Q: How does a binder grip a patch where greasy side chains lie among acidic ones? That is the problem at this site on bacterial acyl carrier protein, and the starting point is a helical minibinder of 75 residues.

Target: MNSSTSTLDEVKDIIIQTLGIEDASRIADASTPLFGSIPELDSFAVLNLAMAIESRFGFEIDDSEFTAEVFETVGSLAGYVDCNRRQ

Starting binder: PSPEELERAEYLRKEIIIVDAKIGYLEKKGIPDPEIVAEFKQLEKDAIEENAGDPDKTLELLKEIEAGVEEEAAQ

Here is the predicted structure of the unmutated complex.
């Protein structure tokens, strides 16, 4: 019923837009490490990304879930978002 | 440096970024007192500087700071 529902694709778009990444191939797939592949990802960038996700998907990130593990890869972030967007 | 030491250093780098971001997130959610934010920032700075060369101790202290930030966020 829904059109293609790839949370991964939406999260990739948010990362690209929020961090100003012009080369989308840097964010190739779910296994892409955020901390390793995106040198722009400092604490301010992580904060901006978190806020962009909250705004896009309409939920608040629980402070206990604001962790390096959630932000480790494109896929881990997308999986977290998918769990929370179903609310 | 050994592979284990390199892995530990990278984990520490990520944890510092996350703790910094969580302190900023606390501030964005309308933290009531800028002195509380400043205190967390000072505790983080002290943990890193006083324990340079001991990443396990630094991580232990950062996890304690993180728990305090989470406690404040729950208010």
């Amino acid at each position: 019923m829904n059109s293609s529902t790839s949370t991964l694709d939406e999260v990739k778009d948010i990362i690209i837009q929020t961090l100003g990444i012009e080369d989308a191939s840097r964010i190739a797939d779910a296994s892409t490490p955020l901390f390793g592949s995106i040198p722009e990802l400092d604490s301010f960038a992580v904060l901006n990304l978190a806020m962009a996700i909250e705004s896009r998907f309409g939920f608040e990130i629980d402070d206990s879930e604001f962790t390096a593990e959630v932000f480790e890869t494109v896929g881990s972030l997308a999986g977290y978002v998918d769990c929370n967007r179903r609310q | 440096p050994s592979p284990e030491e390199l892995e530990r250093a990278e984990y520490l780098r990520k944890e510092i970024i996350i703790v910094d971001a969580k302190i900023g997130y606390l501030e964005k959610k309308g933290i009531p007192d800028p002195e509380i934010v400043a205190e967390f920032k000072q505790l983080e700075k002290d943990a890193i500087e006083e324990n340079a060369g001991d990443p396990d101790k630094t991580l232990e202290l950062l996890k304690e700071i993180e728990a305090g930030v989470e406690e404040e966020a729950a208010q």

A: It has to cover the nonpolar surface while accommodating the charges nearby. All structures and effects on binding here are computed predictions, not measurements.

Q: Would the binder edits K14L and I17L together make binding worse or better?

A: Far worse, by prediction, so the start remains the incumbent, the best design so far. Both original residues sit in helix 1 against the target's F35, and I17 also touches its S43. The mutant cannot be placed reliably on the target, so contacts don't show which edit is responsible.

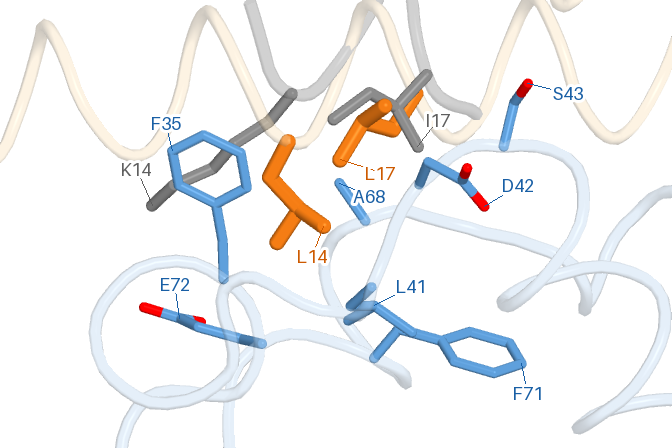
K14L and I17L near target F35, D42 and S43, with old side chains gray, new ones orange and target residues blue. In every panel, a dashed line is a polar contact in that particular model; only those that persist from model to model count as bonds in the text.

Q: Is binding lower or higher after E44Q with G68A?

A: Essentially the same in the model, and neither edit is kept. These positions, in binder helices 2 and 3, make no lasting contact with the target before or after.

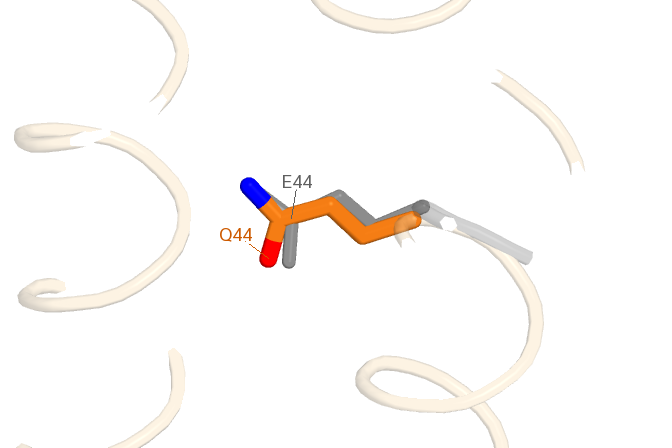
E44Q, with no target residue near enough to draw.

Q: Is K22R favourable or unfavourable?

A: Strongly favourable, as predicted, and this mutant becomes the incumbent. In helix 1, the lysine lies against target F66 and hydrogen-bonds to the backbone of target D63. Arginine still rests on F66 but bonds to that residue's backbone instead. Binder I18 also gains target F71, and binder Y25 packs against target I61, while binder A73 leaves target D63. Arginine's broad, flat tip may combine packing and hydrogen bonding in a way that seats the helix better.

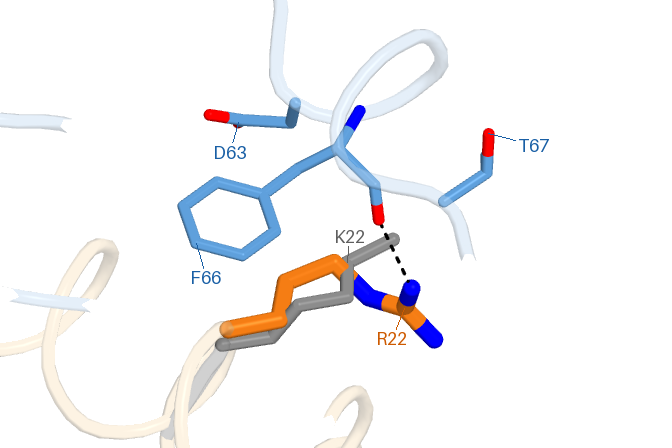
K22R with target D63, F66 and T67.

Q: Does Y25K with E27L strengthen binding?

A: Yes, predicted binding is stronger, and both helix 1 edits are carried forward. Lysine 25 replaces tyrosine's hydrogen bond to target E54 with a salt bridge, while keeping contact with the target's L47, F66 and I61 backbone. Binder A21 now reaches target L47, and binder K29 switches from target D63 to E54. Position 27 has no steady contact, so Y25K is the likelier cause, though this pair cannot establish that.

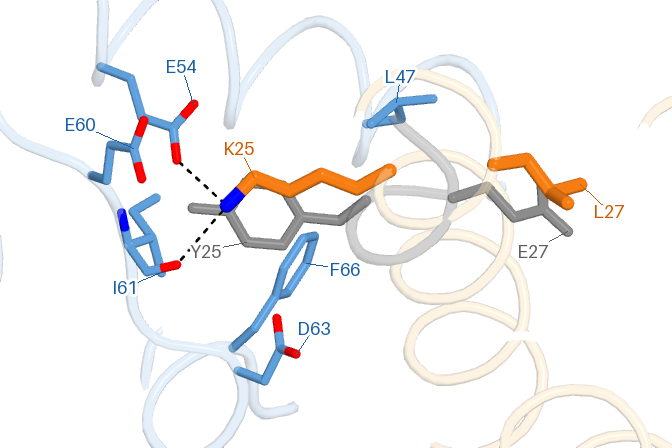
Y25K and E27L with target L47, E54, I61 and F66.

Q: Hypothetically, would I17H make this a worse or a better binder?

A: Worse, the model says, so I17 stays. Isoleucine fits against the target's F35, D42, S43 and V46. Histidine keeps the first two and hydrogen-bonds to the S43 backbone, but loses V46. The polar bond apparently doesn't repay the lost nonpolar packing.

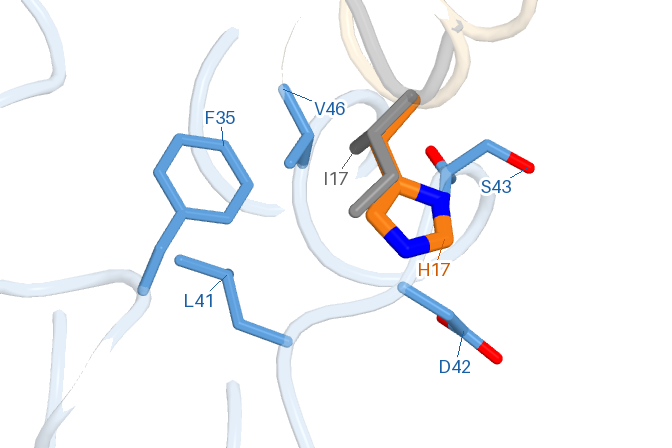
I17H with target F35, D42, S43 and V46.

Q: Does binding end up lower or higher with I18M and K25Y?

A: It is predicted to be lower, and the incumbent stands. Methionine keeps isoleucine's target neighbours, F35, F66, T67, A68 and F71, and adds V46. Tyrosine turns the salt bridge with target E54 back into a hydrogen bond. Binder A21 also loses target L47, and binder K29 loses E54. This mutant alone cannot separate the two edits.

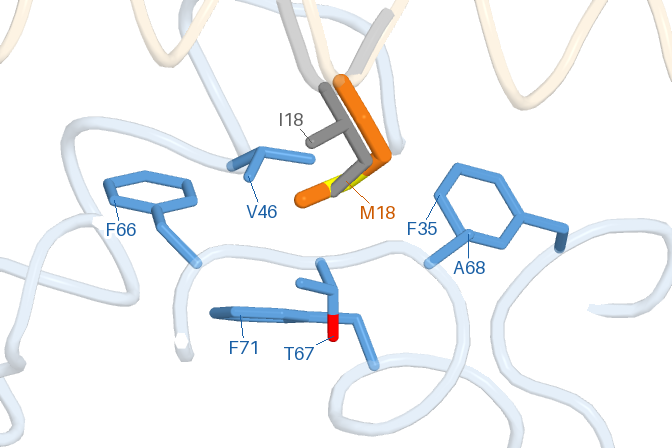
I18M with target F35, V46, F66 and F71.

Q: Are K14V and I17F together favourable or unfavourable?

A: Very unfavourable in the prediction, so both are dropped. Valine still touches target F35, but phenylalanine lacks isoleucine's contacts with target S43 and V46. The ring may fit poorly, the lysine may be missed, or both.

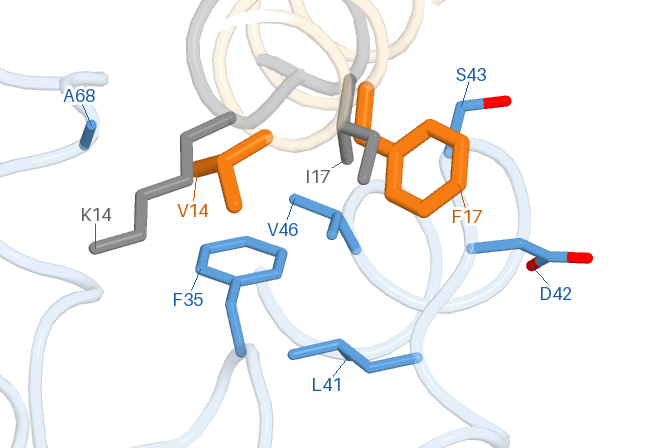
K14V and I17F with target F35, D42, S43 and V46.

Q: Do K25L and E39R strengthen binding?

A: No, modelled binding stays about the same, and the incumbent is unchanged. Leucine keeps the packing against target L47 and F66 without the bonds to target E54 and I61, while position 39, in helix 2, stays out of the interface. This suggests that a charge at binder position 25 is dispensable.

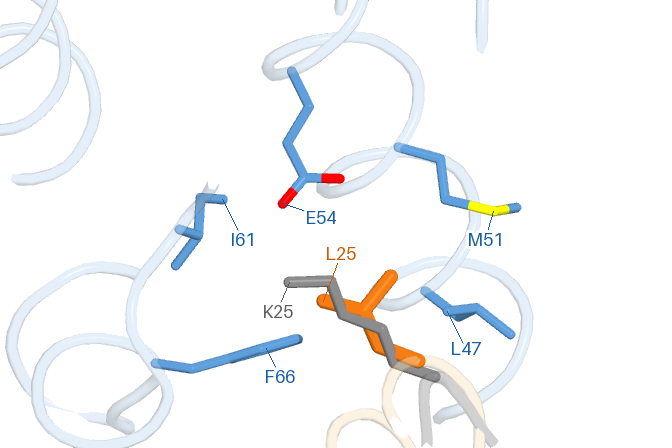
K25L with target L47, E54, I61 and F66.

Q: Would E50N make binding worse or better?

A: Neither, by prediction, so it is not adopted. Neither glutamate nor asparagine at this helix 2 position steadily engages the target.

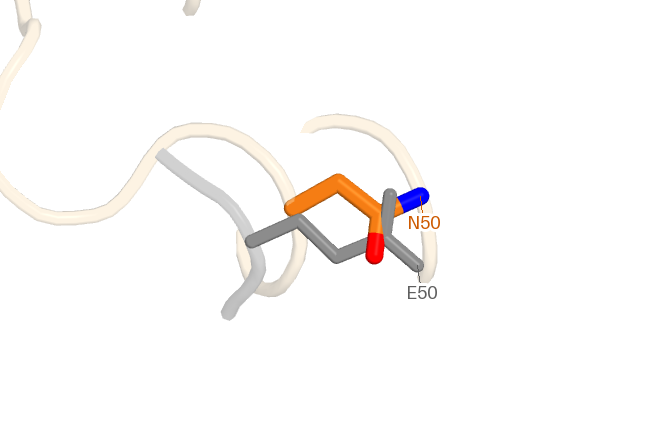
E50N, with no target residue close enough to show.

Q: Is binding lower or higher after A21L with K25R?

A: Much lower, as computed, and the mutant is set aside. The binder's small A21, in helix 1, nestles among target S43, V46, L47 and F66, where leucine may not have room. No dependable bound arrangement emerges, so crowding is an inference, and arginine could contribute too.

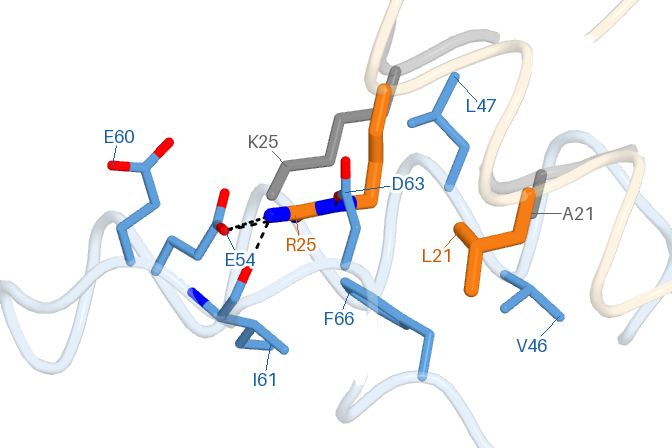
A21L and K25R with target V46, L47, E54 and F66.

Q: Does A67K count as favourable or unfavourable?

A: It looks neutral in the model, and the alanine stays. This helix 3 position holds no stable contact either way, so the added charge seems to find no partner.

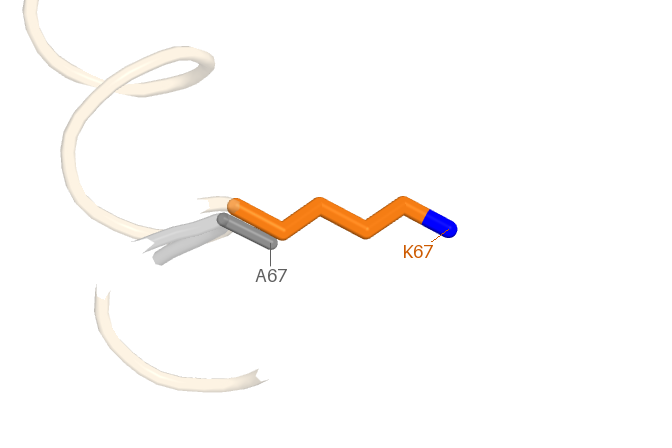
A67K, with no target residue within drawing range.

Q: Does D20G with R22L strengthen binding?

A: No, predicted binding gets far weaker, and neither is kept. In helix 1, glycine gives up aspartate's hydrogen bond to target S43 and only grazes that residue. Leucine still lies against target D63 and F66 but cannot make arginine's bond to the F66 backbone. New salt bridges from binder K25 and K29 to target D63 apparently don't compensate. Either lost hydrogen bond could matter, and glycine may also loosen the helix.

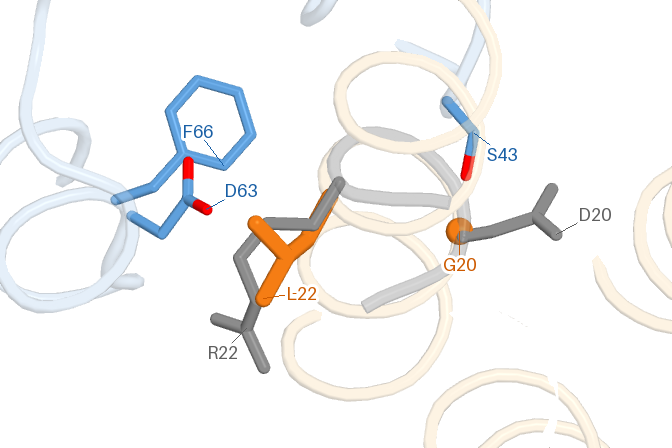
D20G and R22L with target S43, D63 and F66.

Q: Would A21L paired with K29Y be worse or better?

A: Far worse, the prediction says, so the incumbent holds. Tyrosine cannot form the salt bridge that binder K29 makes with target E54, and the mutant has no trustworthy placement. Both mutants containing A21L fare this way, which points toward crowding at position 21 without isolating it.

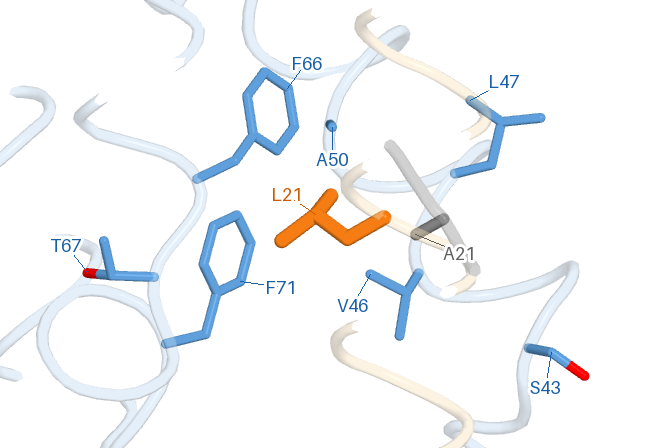
A21L with target S43, V46, L47 and F66.

Q: Is binding lower or higher with I18L and K25R?

A: Much lower in the model, and both are discarded. Leucine loses isoleucine's contact with target F66. Arginine keeps lysine's contacts and adds a salt bridge to target D63, but binder A21 comes off target L47 and binder R22 off D63. Poorer packing may outweigh the extra charge pairing, though either edit could be the cause.

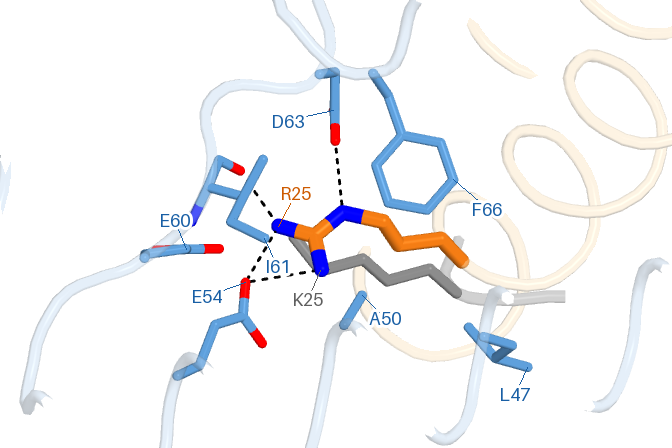
K25R with target L47, E54, D63 and F66.

Q: Is K14Y alone favourable or unfavourable?

A: Strongly unfavourable, by prediction, so K14 stays. Both side chains touch target F35, so the contacts don't explain the drop. It does suggest that losing this lysine could have contributed in the earlier mutants with K14L and K14V.

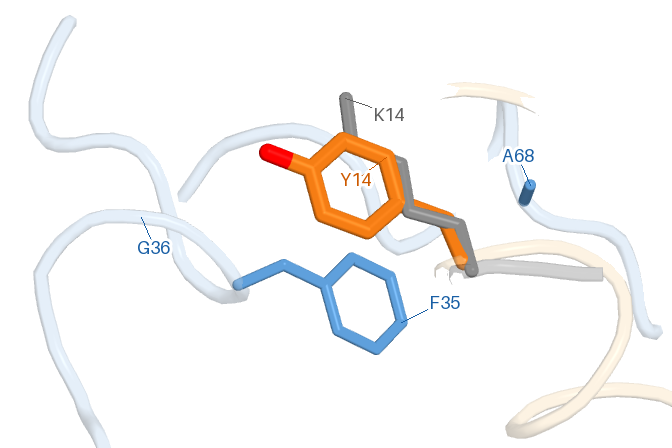
K14Y with target F35, G36 and A68.

Q: Do K28Y and K29R strengthen binding?

A: No, computed binding is about the same, and the lysines stay. These helix 1 replacements do the same jobs as the originals: tyrosine leans on target M51, and arginine pairs with target E54.

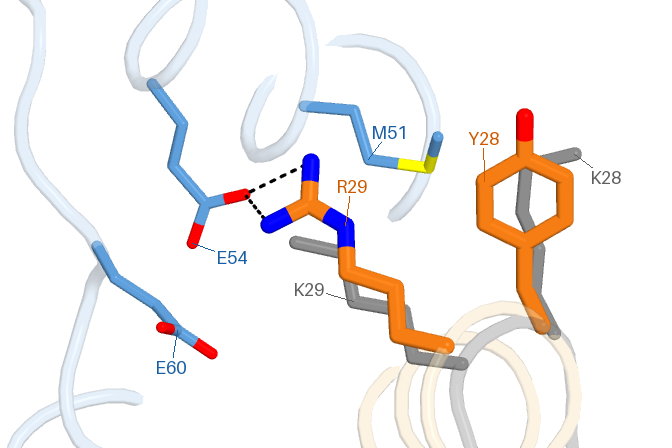
K28Y and K29R with target M51, E54 and E60.

Q: Would K25Y by itself make binding worse or better?

A: Worse, as modelled, so K25 is retained. Tyrosine hydrogen-bonds to target E54 in place of the salt bridge, while binder A21 loses target L47 and binder R22 loses target D63. This reversal supports crediting Y25K for the earlier gain. Since uncharged leucine is tolerated here, the ring's bulk is a likelier problem than the missing charge.

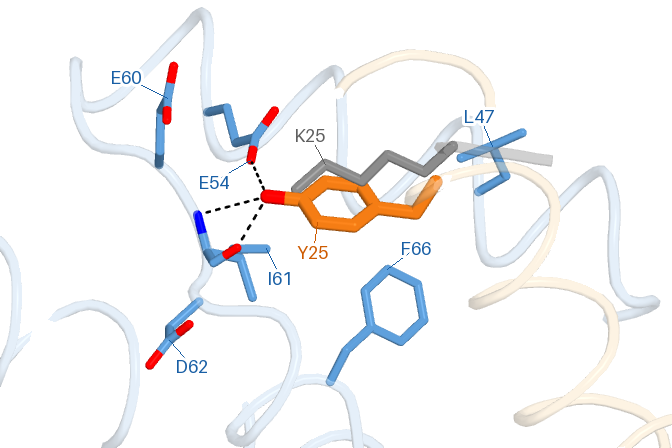
K25Y with target L47, E54, I61 and F66.

Q: Is binding lower or higher after E66K and E72Y in the binder?

A: Higher, by prediction, and this mutant becomes the incumbent. Neither helix 3 glutamate has a steady contact, but the new K66 forms a salt bridge with target D63. Binder R22 also gains a salt bridge and a backbone hydrogen bond with that aspartate. Binder Y72 stays out of contact, so the charge reversal is the more plausible cause, though it isn't tested alone.

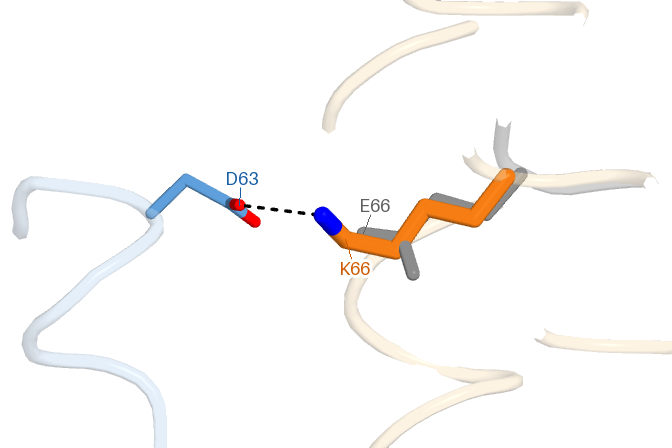
E66K with target D63.

Q: Which design is best overall?

A: That last incumbent, which carries K22R, Y25K, E27L, E66K and E72Y. It is predicted to bind far better than the start, with a confidently modelled interface.

Final binder: PSPEELERAEYLRKEIIIVDARIGKLLKKGIPDPEIVAEFKQLEKDAIEENAGDPDKTLELLKEIKAGVEEYAAQ

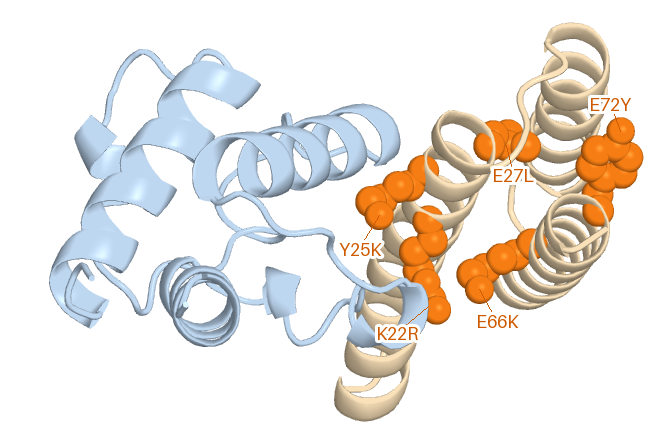
The final complex, with the target pale blue, the binder pale orange and side chains that differ from the start as orange spheres.

Q: So what does this target want from a binder?

A: The predictions favour a closely fitting nonpolar centre on helix 1. Binder I17 and I18 cover the surface around target F35, and a small A21 sits against target V46, L47 and F66. Beside that centre, they favour keeping binder K14, which in the final model touches target F35 and pairs with target E72, and binder D20, which hydrogen-bonds to target S43. Binder position 22 does best with arginine, which both packs and hydrogen-bonds, while position 25 takes lysine or leucine.

At the rim, the favoured design sets positive side chains at binder positions 29 and 66 against the target's E54, E60 and D63. The edits to avoid are tyrosine at binder positions 14 or 25 and histidine at 17. On the weaker evidence of paired edits, the predictions also discourage enlarging A21, reshaping I17 or I18, and stripping the hydrogen bonds from D20 and R22. Mutants changed only away from the interface make little predicted difference.